User: Which surface of this phosphoribosyltransferase does my nanobody cover?

Target: MKIRNYSWNDFDAAVMASQRPEGKSLYGLPRGGLIFAVALSHKYNLPLIDYPDSHTILIDDIADKGKNIYKARQQFGLLTAVVLVKRHSCRASNILFIEEVKTEDWIVFPWENKEKAQEDYRQYISRK

Starting nanobody: QVQLQESGGGLVQPGGSLRLSCAASGFTSKYVLMGWFRQAPGKEREFVAASITGASITNYADSVKGRFTISTDNAKNTVYLQMNSLNSGDTAVYYCAAQEPGSWSFSSASRYDYWGQGTQVTVSS

Folding the sequences together gives this model.
């Protein structure tokens, strides 16, 4: 297992690679999903809202086990999600992604604090 | 004008390796989605792998994951496909393809605007 630094250049390319979400509004899952949601909102002229409806698309940065998406779906209904990275092991349905990965590499997104992310990784490994 | 040129095809024994190259010219964008597709006689054209030049994002068909590696030389606008552990099921004409920036799809052939002429890969039994 390695640390993978997801760069701003990778993020820019991922937004360029995105398809217009098939919905009327976007809801970014806090915190990491907010940044991708803002980028998609600007690119596709879709409103960001704070109370999803049946036409809302959920936006997140990574779908590892899908917990945040599952939690949002319990509150707001079976909404489609769009993520930057989906792990192959994530079994949740209706997740669109820019990139699917089979690795368990620890992904650090460009907006994260690098030192804190490395500390979180070390804590995760120490629990194993 | 946009042009794609494949090279590196040929005859190889089962278990062998080949490296395909695709040189791209005429693109003005920082990012280009470059893909490899293949078509065996009598079959539909099949997605193999794709990469975004200028970034580190890649995508693979399940049938080649772990055996094939896509990489790029962004300074030369060239995409490579390293094919290892080849078997007879990999025999096909391999096409390089590209999409301009925008709403990209990695695996949908109909979304690729530009295509090379193809290079033959034959895995002898």

Expert: It covers a helix face running from target N9 to A17, with small alanines in the middle, plus a neighbouring stretch around I98 and E99. All structures and binding outcomes here are computed, not measured. Numbering runs sequentially along each chain, without an antibody scheme.

User: Do N59V and W104Y strengthen binding?

Expert: No, predicted binding gets weaker. Binder N59 only brushes target I98, while W104 forms a backbone-to-backbone hydrogen bond with target A17. Tyrosine could keep that bond in principle, but the variant has no reliable pose to show it.

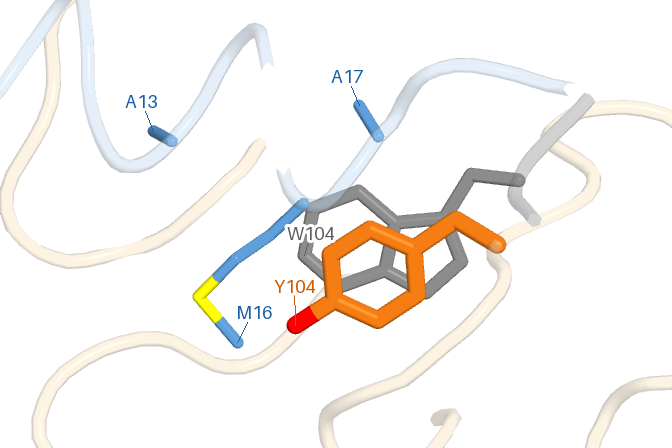
W104Y near target A13, M16 and A17, with the old side chain gray, the new one orange and target residues blue. Here and below, any dashes link polar atoms that lie close in one sampled model; the text counts only contacts that most of the models share.

User: Would ordering A55E, G102W and W104I give me a better binder?

Expert: No, a far worse one is predicted. Binder A55 lies by target N9, D10 and A13, where glutamate might be repelled by D10. Tryptophan at 102 adds bulk beside target M16 to S18, and 104 loses its ring. The new contacts are uncertain.

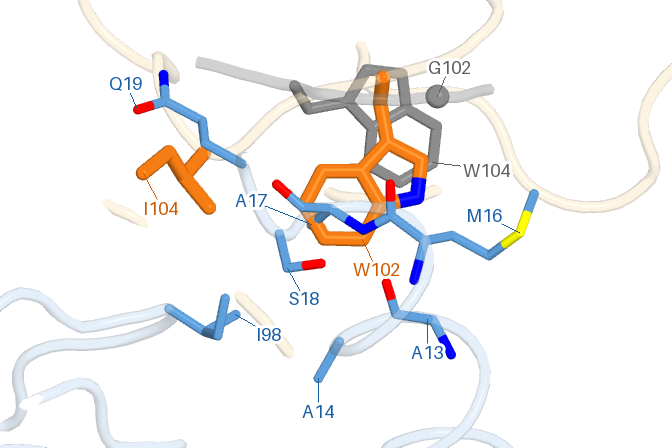
W104I and G102W laid onto the earlier pose, near target M16, A17 and S18.

User: Would G54N, A55M and R111I strengthen the grip?

Expert: No, the modelled grip weakens greatly, with no dependable placement. Binder G54 in CDR2 hydrogen-bonds through its backbone to target N9, so enlarging it and A55 may crowd the helix. Binder R111 only grazes target Q19.

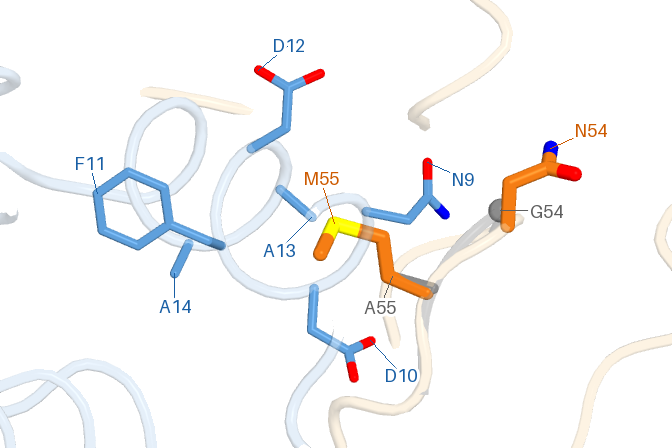
A55M and G54N laid onto the earlier pose, near target N9, D10 and A13.

User: If built, would Y31R with I52L beat the best design so far?

Expert: Probably not; it is predicted to fall short. Binder Y31 in CDR1 hydrogen-bonds to target N9 and D12 and rests against both, plus A13 and M16. Binder I52 also sits on A13. Arginine could pair with D12 but lacks the aromatic face; the pose is too uncertain to check.

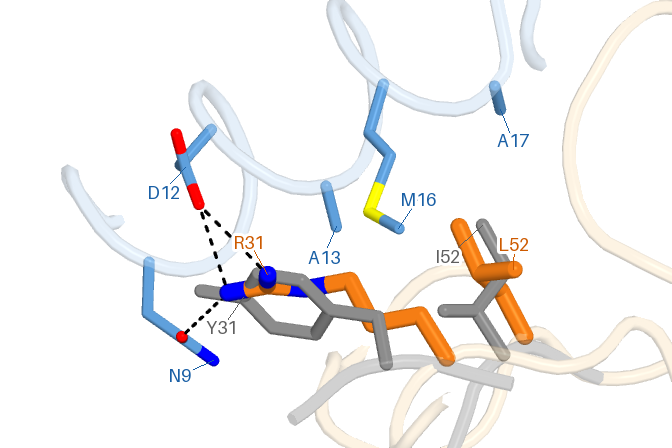
Y31R and I52L near target N9, D12, A13 and M16.

User: Do Y31H, I57F and G102S cost us anything?

Expert: Yes, some predicted binding is lost, and the placement is unclear. Histidine has less reach than binder Y31 toward target N9 and D12. Binder I57 nestles against target D10, A14 and E99, where phenylalanine may fit poorly, while serine adds a side chain near target A17.

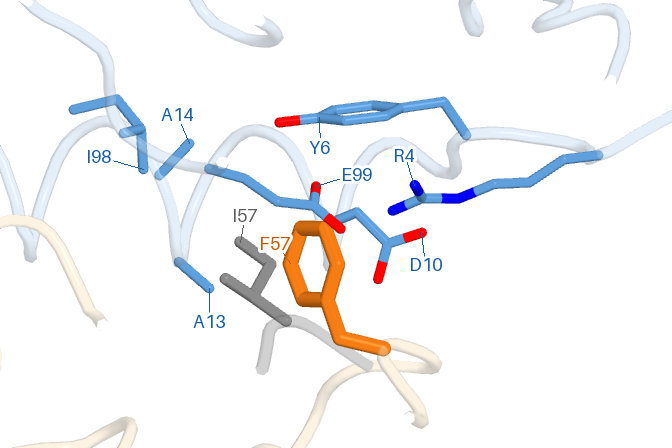
I57F near target D10, A14 and E99.

User: True or false: Y31D with I52Y would cost some binding.

Expert: True, the predicted loss is large. Aspartate would replace binder Y31's hydrogen bond to target D12 with a nearby like charge, and tyrosine may be too bulky over target A13. Both are inferences, since no trustworthy pose emerges.

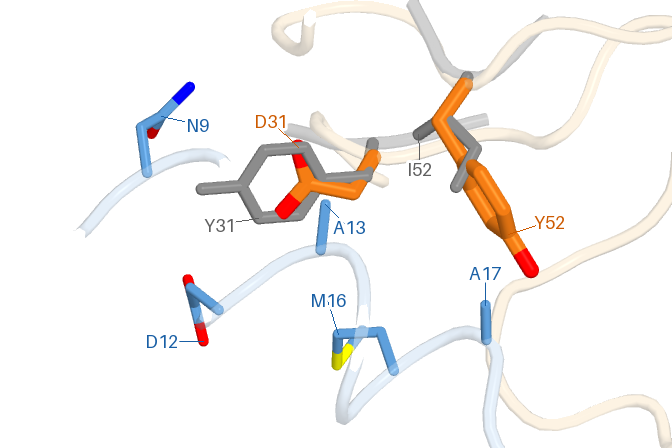
Y31D and I52Y laid onto the earlier pose, near target D12, A13 and M16.

User: Do Y31N and I52F strengthen binding?

Expert: No, computed binding gets much weaker, and the new contacts are unresolved. Asparagine can hydrogen-bond but hardly spans target N9 to M16 as tyrosine does. Both variants with a ring at binder 52 fare badly, hinting at limited room over target A13, though both also lose Y31.

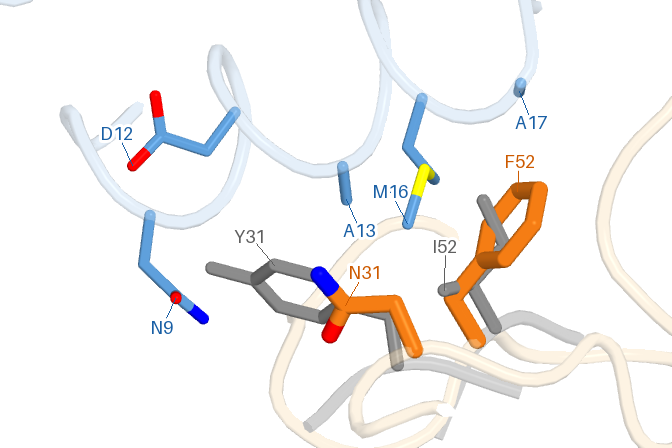
Y31N and I52F near target N9, A13 and M16.

User: Would ordering A55Y, T58N and G102M get me a better binder?

Expert: No, a much worse one is expected. Binder A55 and G102 lightly touch the target helix, and T58 skims target E99. Light contact need not mean spare room, but without a credible pose, crowding remains a guess.

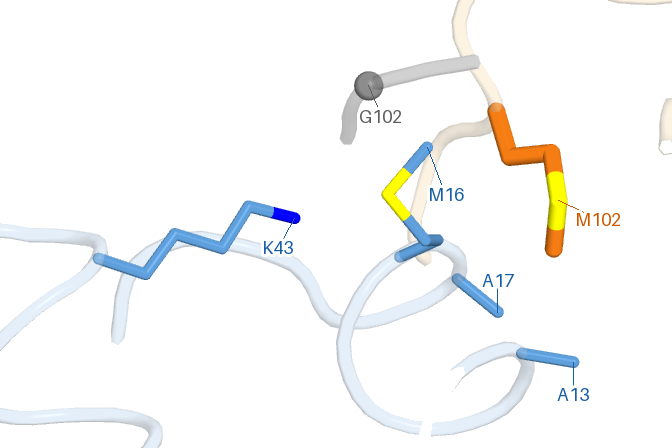
G102M laid onto the earlier pose, near target M16, A17 and K43.

User: Would Y31K, G102H and S103T tighten the grip?

Expert: No, they loosen the predicted grip and leave the pose uncertain. Lysine offers target D12 an opposite charge but gives up the ring against A13 and M16. The other mutations enlarge CDR3 residues that only brush the target around A17 and S18.

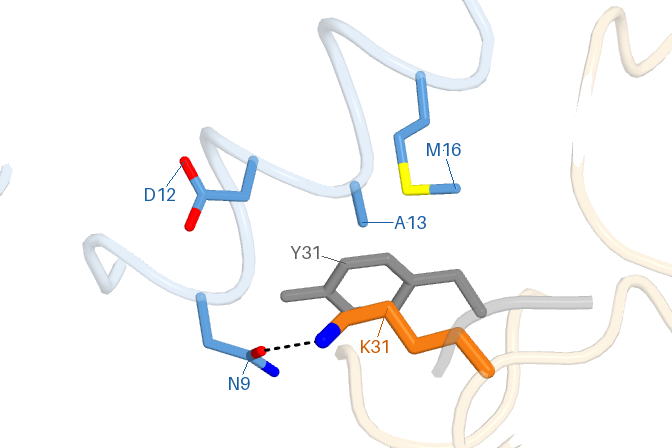
Y31K near target N9, D12, A13 and M16.

User: Would a variant with Y31S and G54Y beat the best design so far?

Expert: Probably not; the prediction puts it behind, with no firm placement. Serine keeps a hydroxyl but loses binder Y31's reach and packing surface. Tyrosine at 54 may disturb the backbone that bonds to target N9, since glycine allows shapes other residues resist.

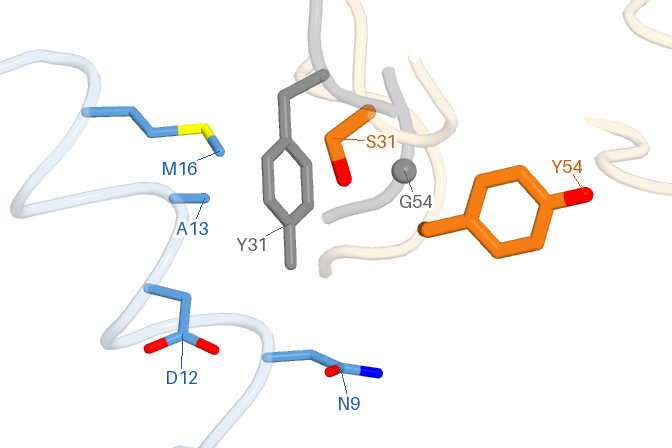
Y31S and G54Y near target N9, D12 and A13.

User: Is there a cost to I57K, T58K and P101V?

Expert: Yes, much of the predicted binding goes. Lysines might seem suited to target D10 and E99, but binder I57 supplies nonpolar packing there, including against A14. Binder P101 leans on target M16 and may also stiffen CDR3. No reliable pose separates these effects.

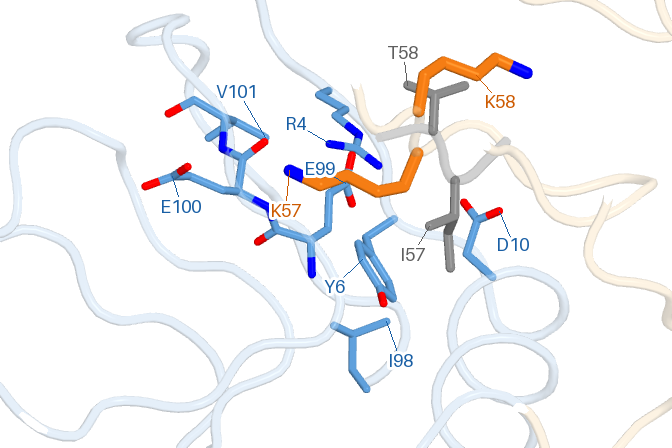
I57K and T58K laid onto the earlier pose, near target D10, E99 and E100.

User: True or false: K30R, G102R and S103L would cost binding.

Expert: True, predicted binding drops. Binder K30 just reaches target N9, and arginine preserves its charge. The CDR3 mutations add bulk where the binder skims target M16 to Q19, which could be the problem, but their contacts cannot be assigned.

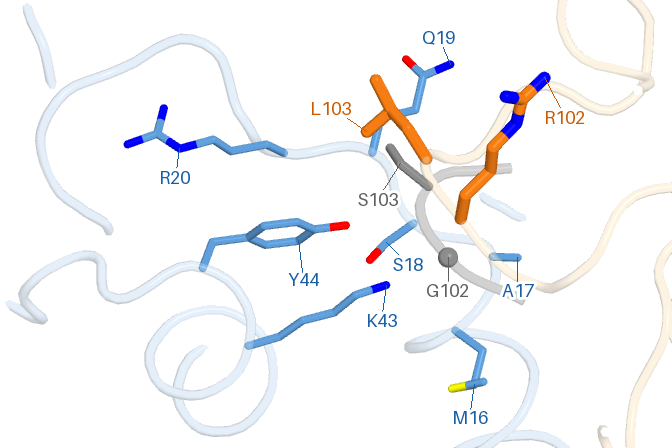
S103L and G102R laid onto the earlier pose, near target A17, S18 and Q19.

User: Do I57F, G102S and S103N strengthen binding?

Expert: No, modelled binding is weaker, again without a dependable pose. Binder Y31 is intact this time, so suspicion falls on the repeated pair, I57F by target A14 and G102S by target A17. Asparagine at 103, near target Q19, could also contribute.

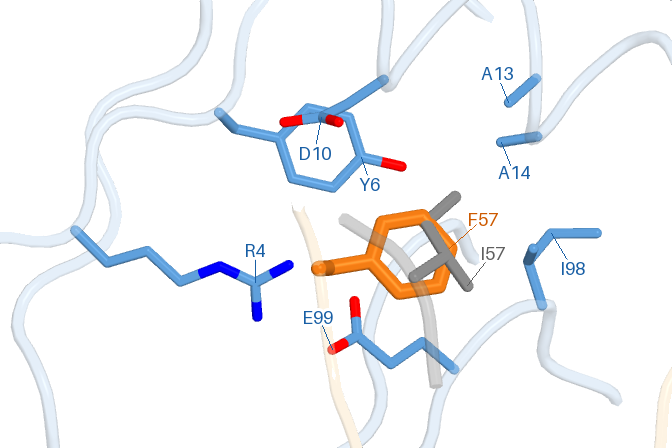
I57F near target D10, A14, I98 and E99.

User: Would ordering Y31R, S56D and W104D give me a better binder?

Expert: No, the prediction is far worse. Binder S56 hydrogen-bonds to target D10 through both backbone and side chain, so aspartate there risks repulsion. The rings at binder 31 and 104 also disappear from the helix face. The resulting pose is unreliable.

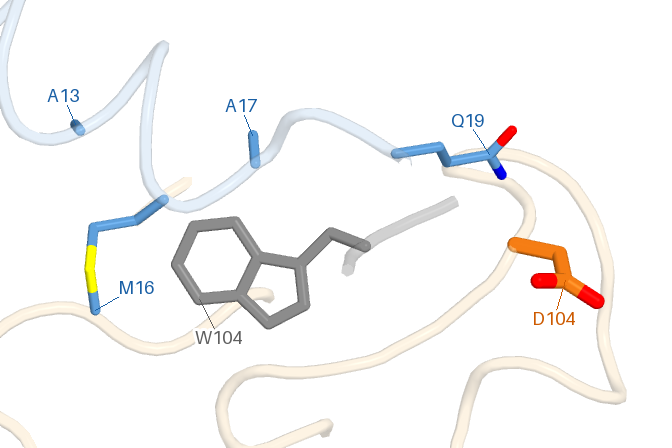
W104D laid onto the earlier pose, near target M16, A17 and Q19.

User: Would S56T, F106Y and A109P strengthen the grip?

Expert: Yes, predicted binding strengthens, making this the best design so far. Binder T56 keeps serine's hydrogen bonds to target D10 and adds packing, plausibly through its methyl group. Y106 still rests on target I98 and now hydrogen-bonds to its backbone. Position 109 makes no steady contact before or after.

Binder N59 also gains hydrogen bonds to the backbones of target I98 and E100, although binder D62 comes close to E100's like charge. The gain cannot be assigned to one mutation, and all three carry forward.

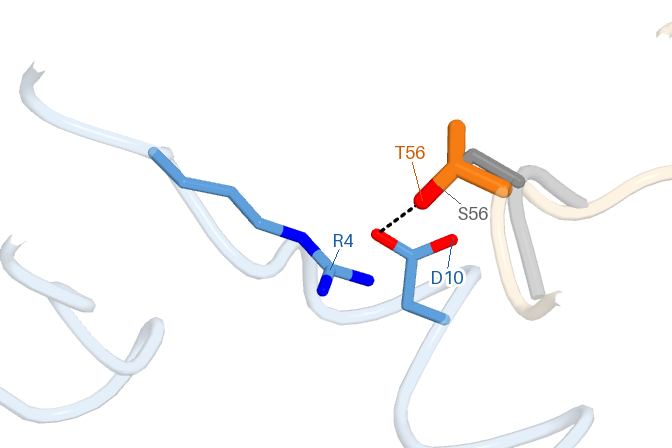
S56T near target R4 and D10.

User: If Y31G, T58H and W104M were added, would that beat the best design so far?

Expert: Probably not; it is predicted to fall far short. Glycine loses binder Y31's hydrogen bonds to target N9 and D12 and only grazes the helix. Binder M104 lies against target S18, Q19, V82 and I98, whereas W104 rests on A17 and bonds to Q19 through its backbone. H58, like threonine, just brushes target E99 and E100.

Binder K65 loses its salt bridge to target E100, and I57 trades target A13 for D10. The binder seems to shift, and its new contacts evidently do not compensate.

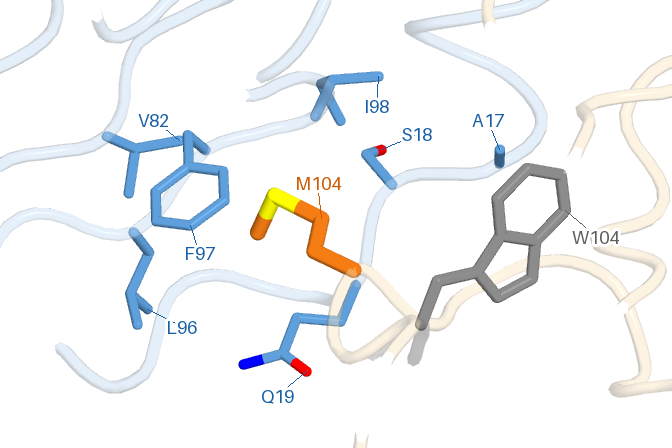
W104M with the old binder laid onto the new pose, near target S18, Q19, V82 and I98.

User: Do Q99T and S105N cost us anything?

Expert: No, they bring a large predicted gain and carry forward. Their own contacts do not explain it: binder 99 has no steady target contact, and 105 only brushes target Q19, before and after. Nearby, binder W104 regains its backbone bond with target A17 and loses the one to Q19, while Y106 gains packing on target F97 and loses its bond to I98. One or both mutations may reshape CDR3.

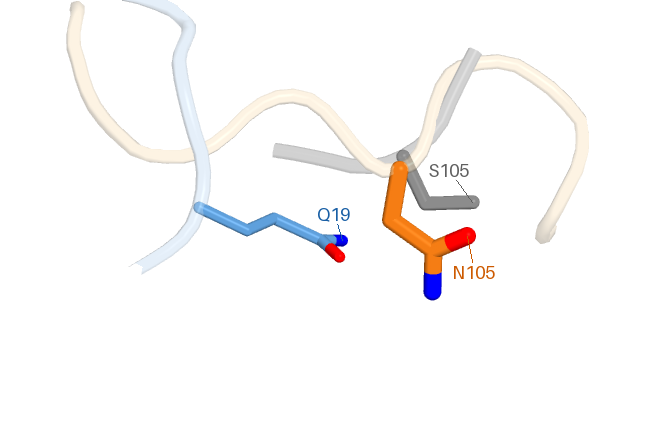
S105N beside target Q19.

User: Which design comes out best, and what does this target want?

Expert: The best carries S56T, Q99T, S105N, F106Y and A109P. Its modelled interface is confident, and its predicted binding is far better than the start's.

Final nanobody: QVQLQESGGGLVQPGGSLRLSCAASGFTSKYVLMGWFRQAPGKEREFVAASITGATITNYADSVKGRFTISTDNAKNTVYLQMNSLNSGDTAVYYCAATEPGSWNYSSPSRYDYWGQGTQVTVSS

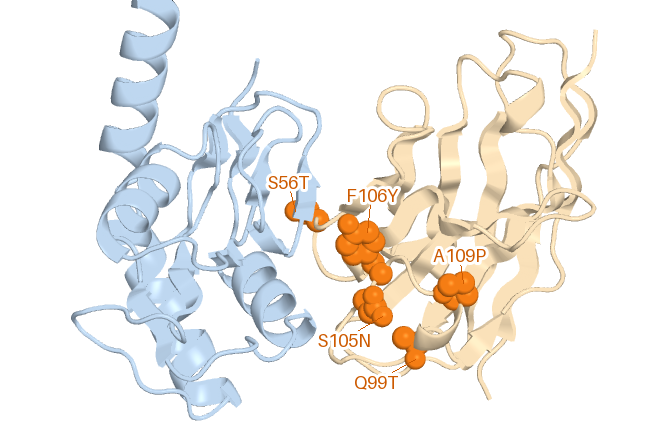
The whole final complex, with the target pale blue, the binder pale orange and side chains that differ from the start as orange spheres.

Along the helix, the predictions favor tyrosine at binder 31, bonding to target N9 and D12 while covering A13 and M16. Every variant replacing it falls behind, though always with other mutations present. They also favor compact nonpolar I52, I57 and P101 over target A13, A14 and M16, glycine at 54 beside target N9, and a small hydroxyl residue at 56, where threonine bonds to target R4 and D10.

Beyond that, they favor aromatic W104 on target A17 and Y106 on target F97, supported by T99 and N105 as a pair. Binder T58 and N59 hydrogen-bond along target I98 to E100, and framework K65 supplies a positive charge for E100.

With the caveat that no mutation is tested alone, the predictions favor avoiding extra bulk at binder 52, 54, 55, 57 and 102, acidic side chains facing target D10 or D12, and trading packing residues for positive charges simply because an acid is near.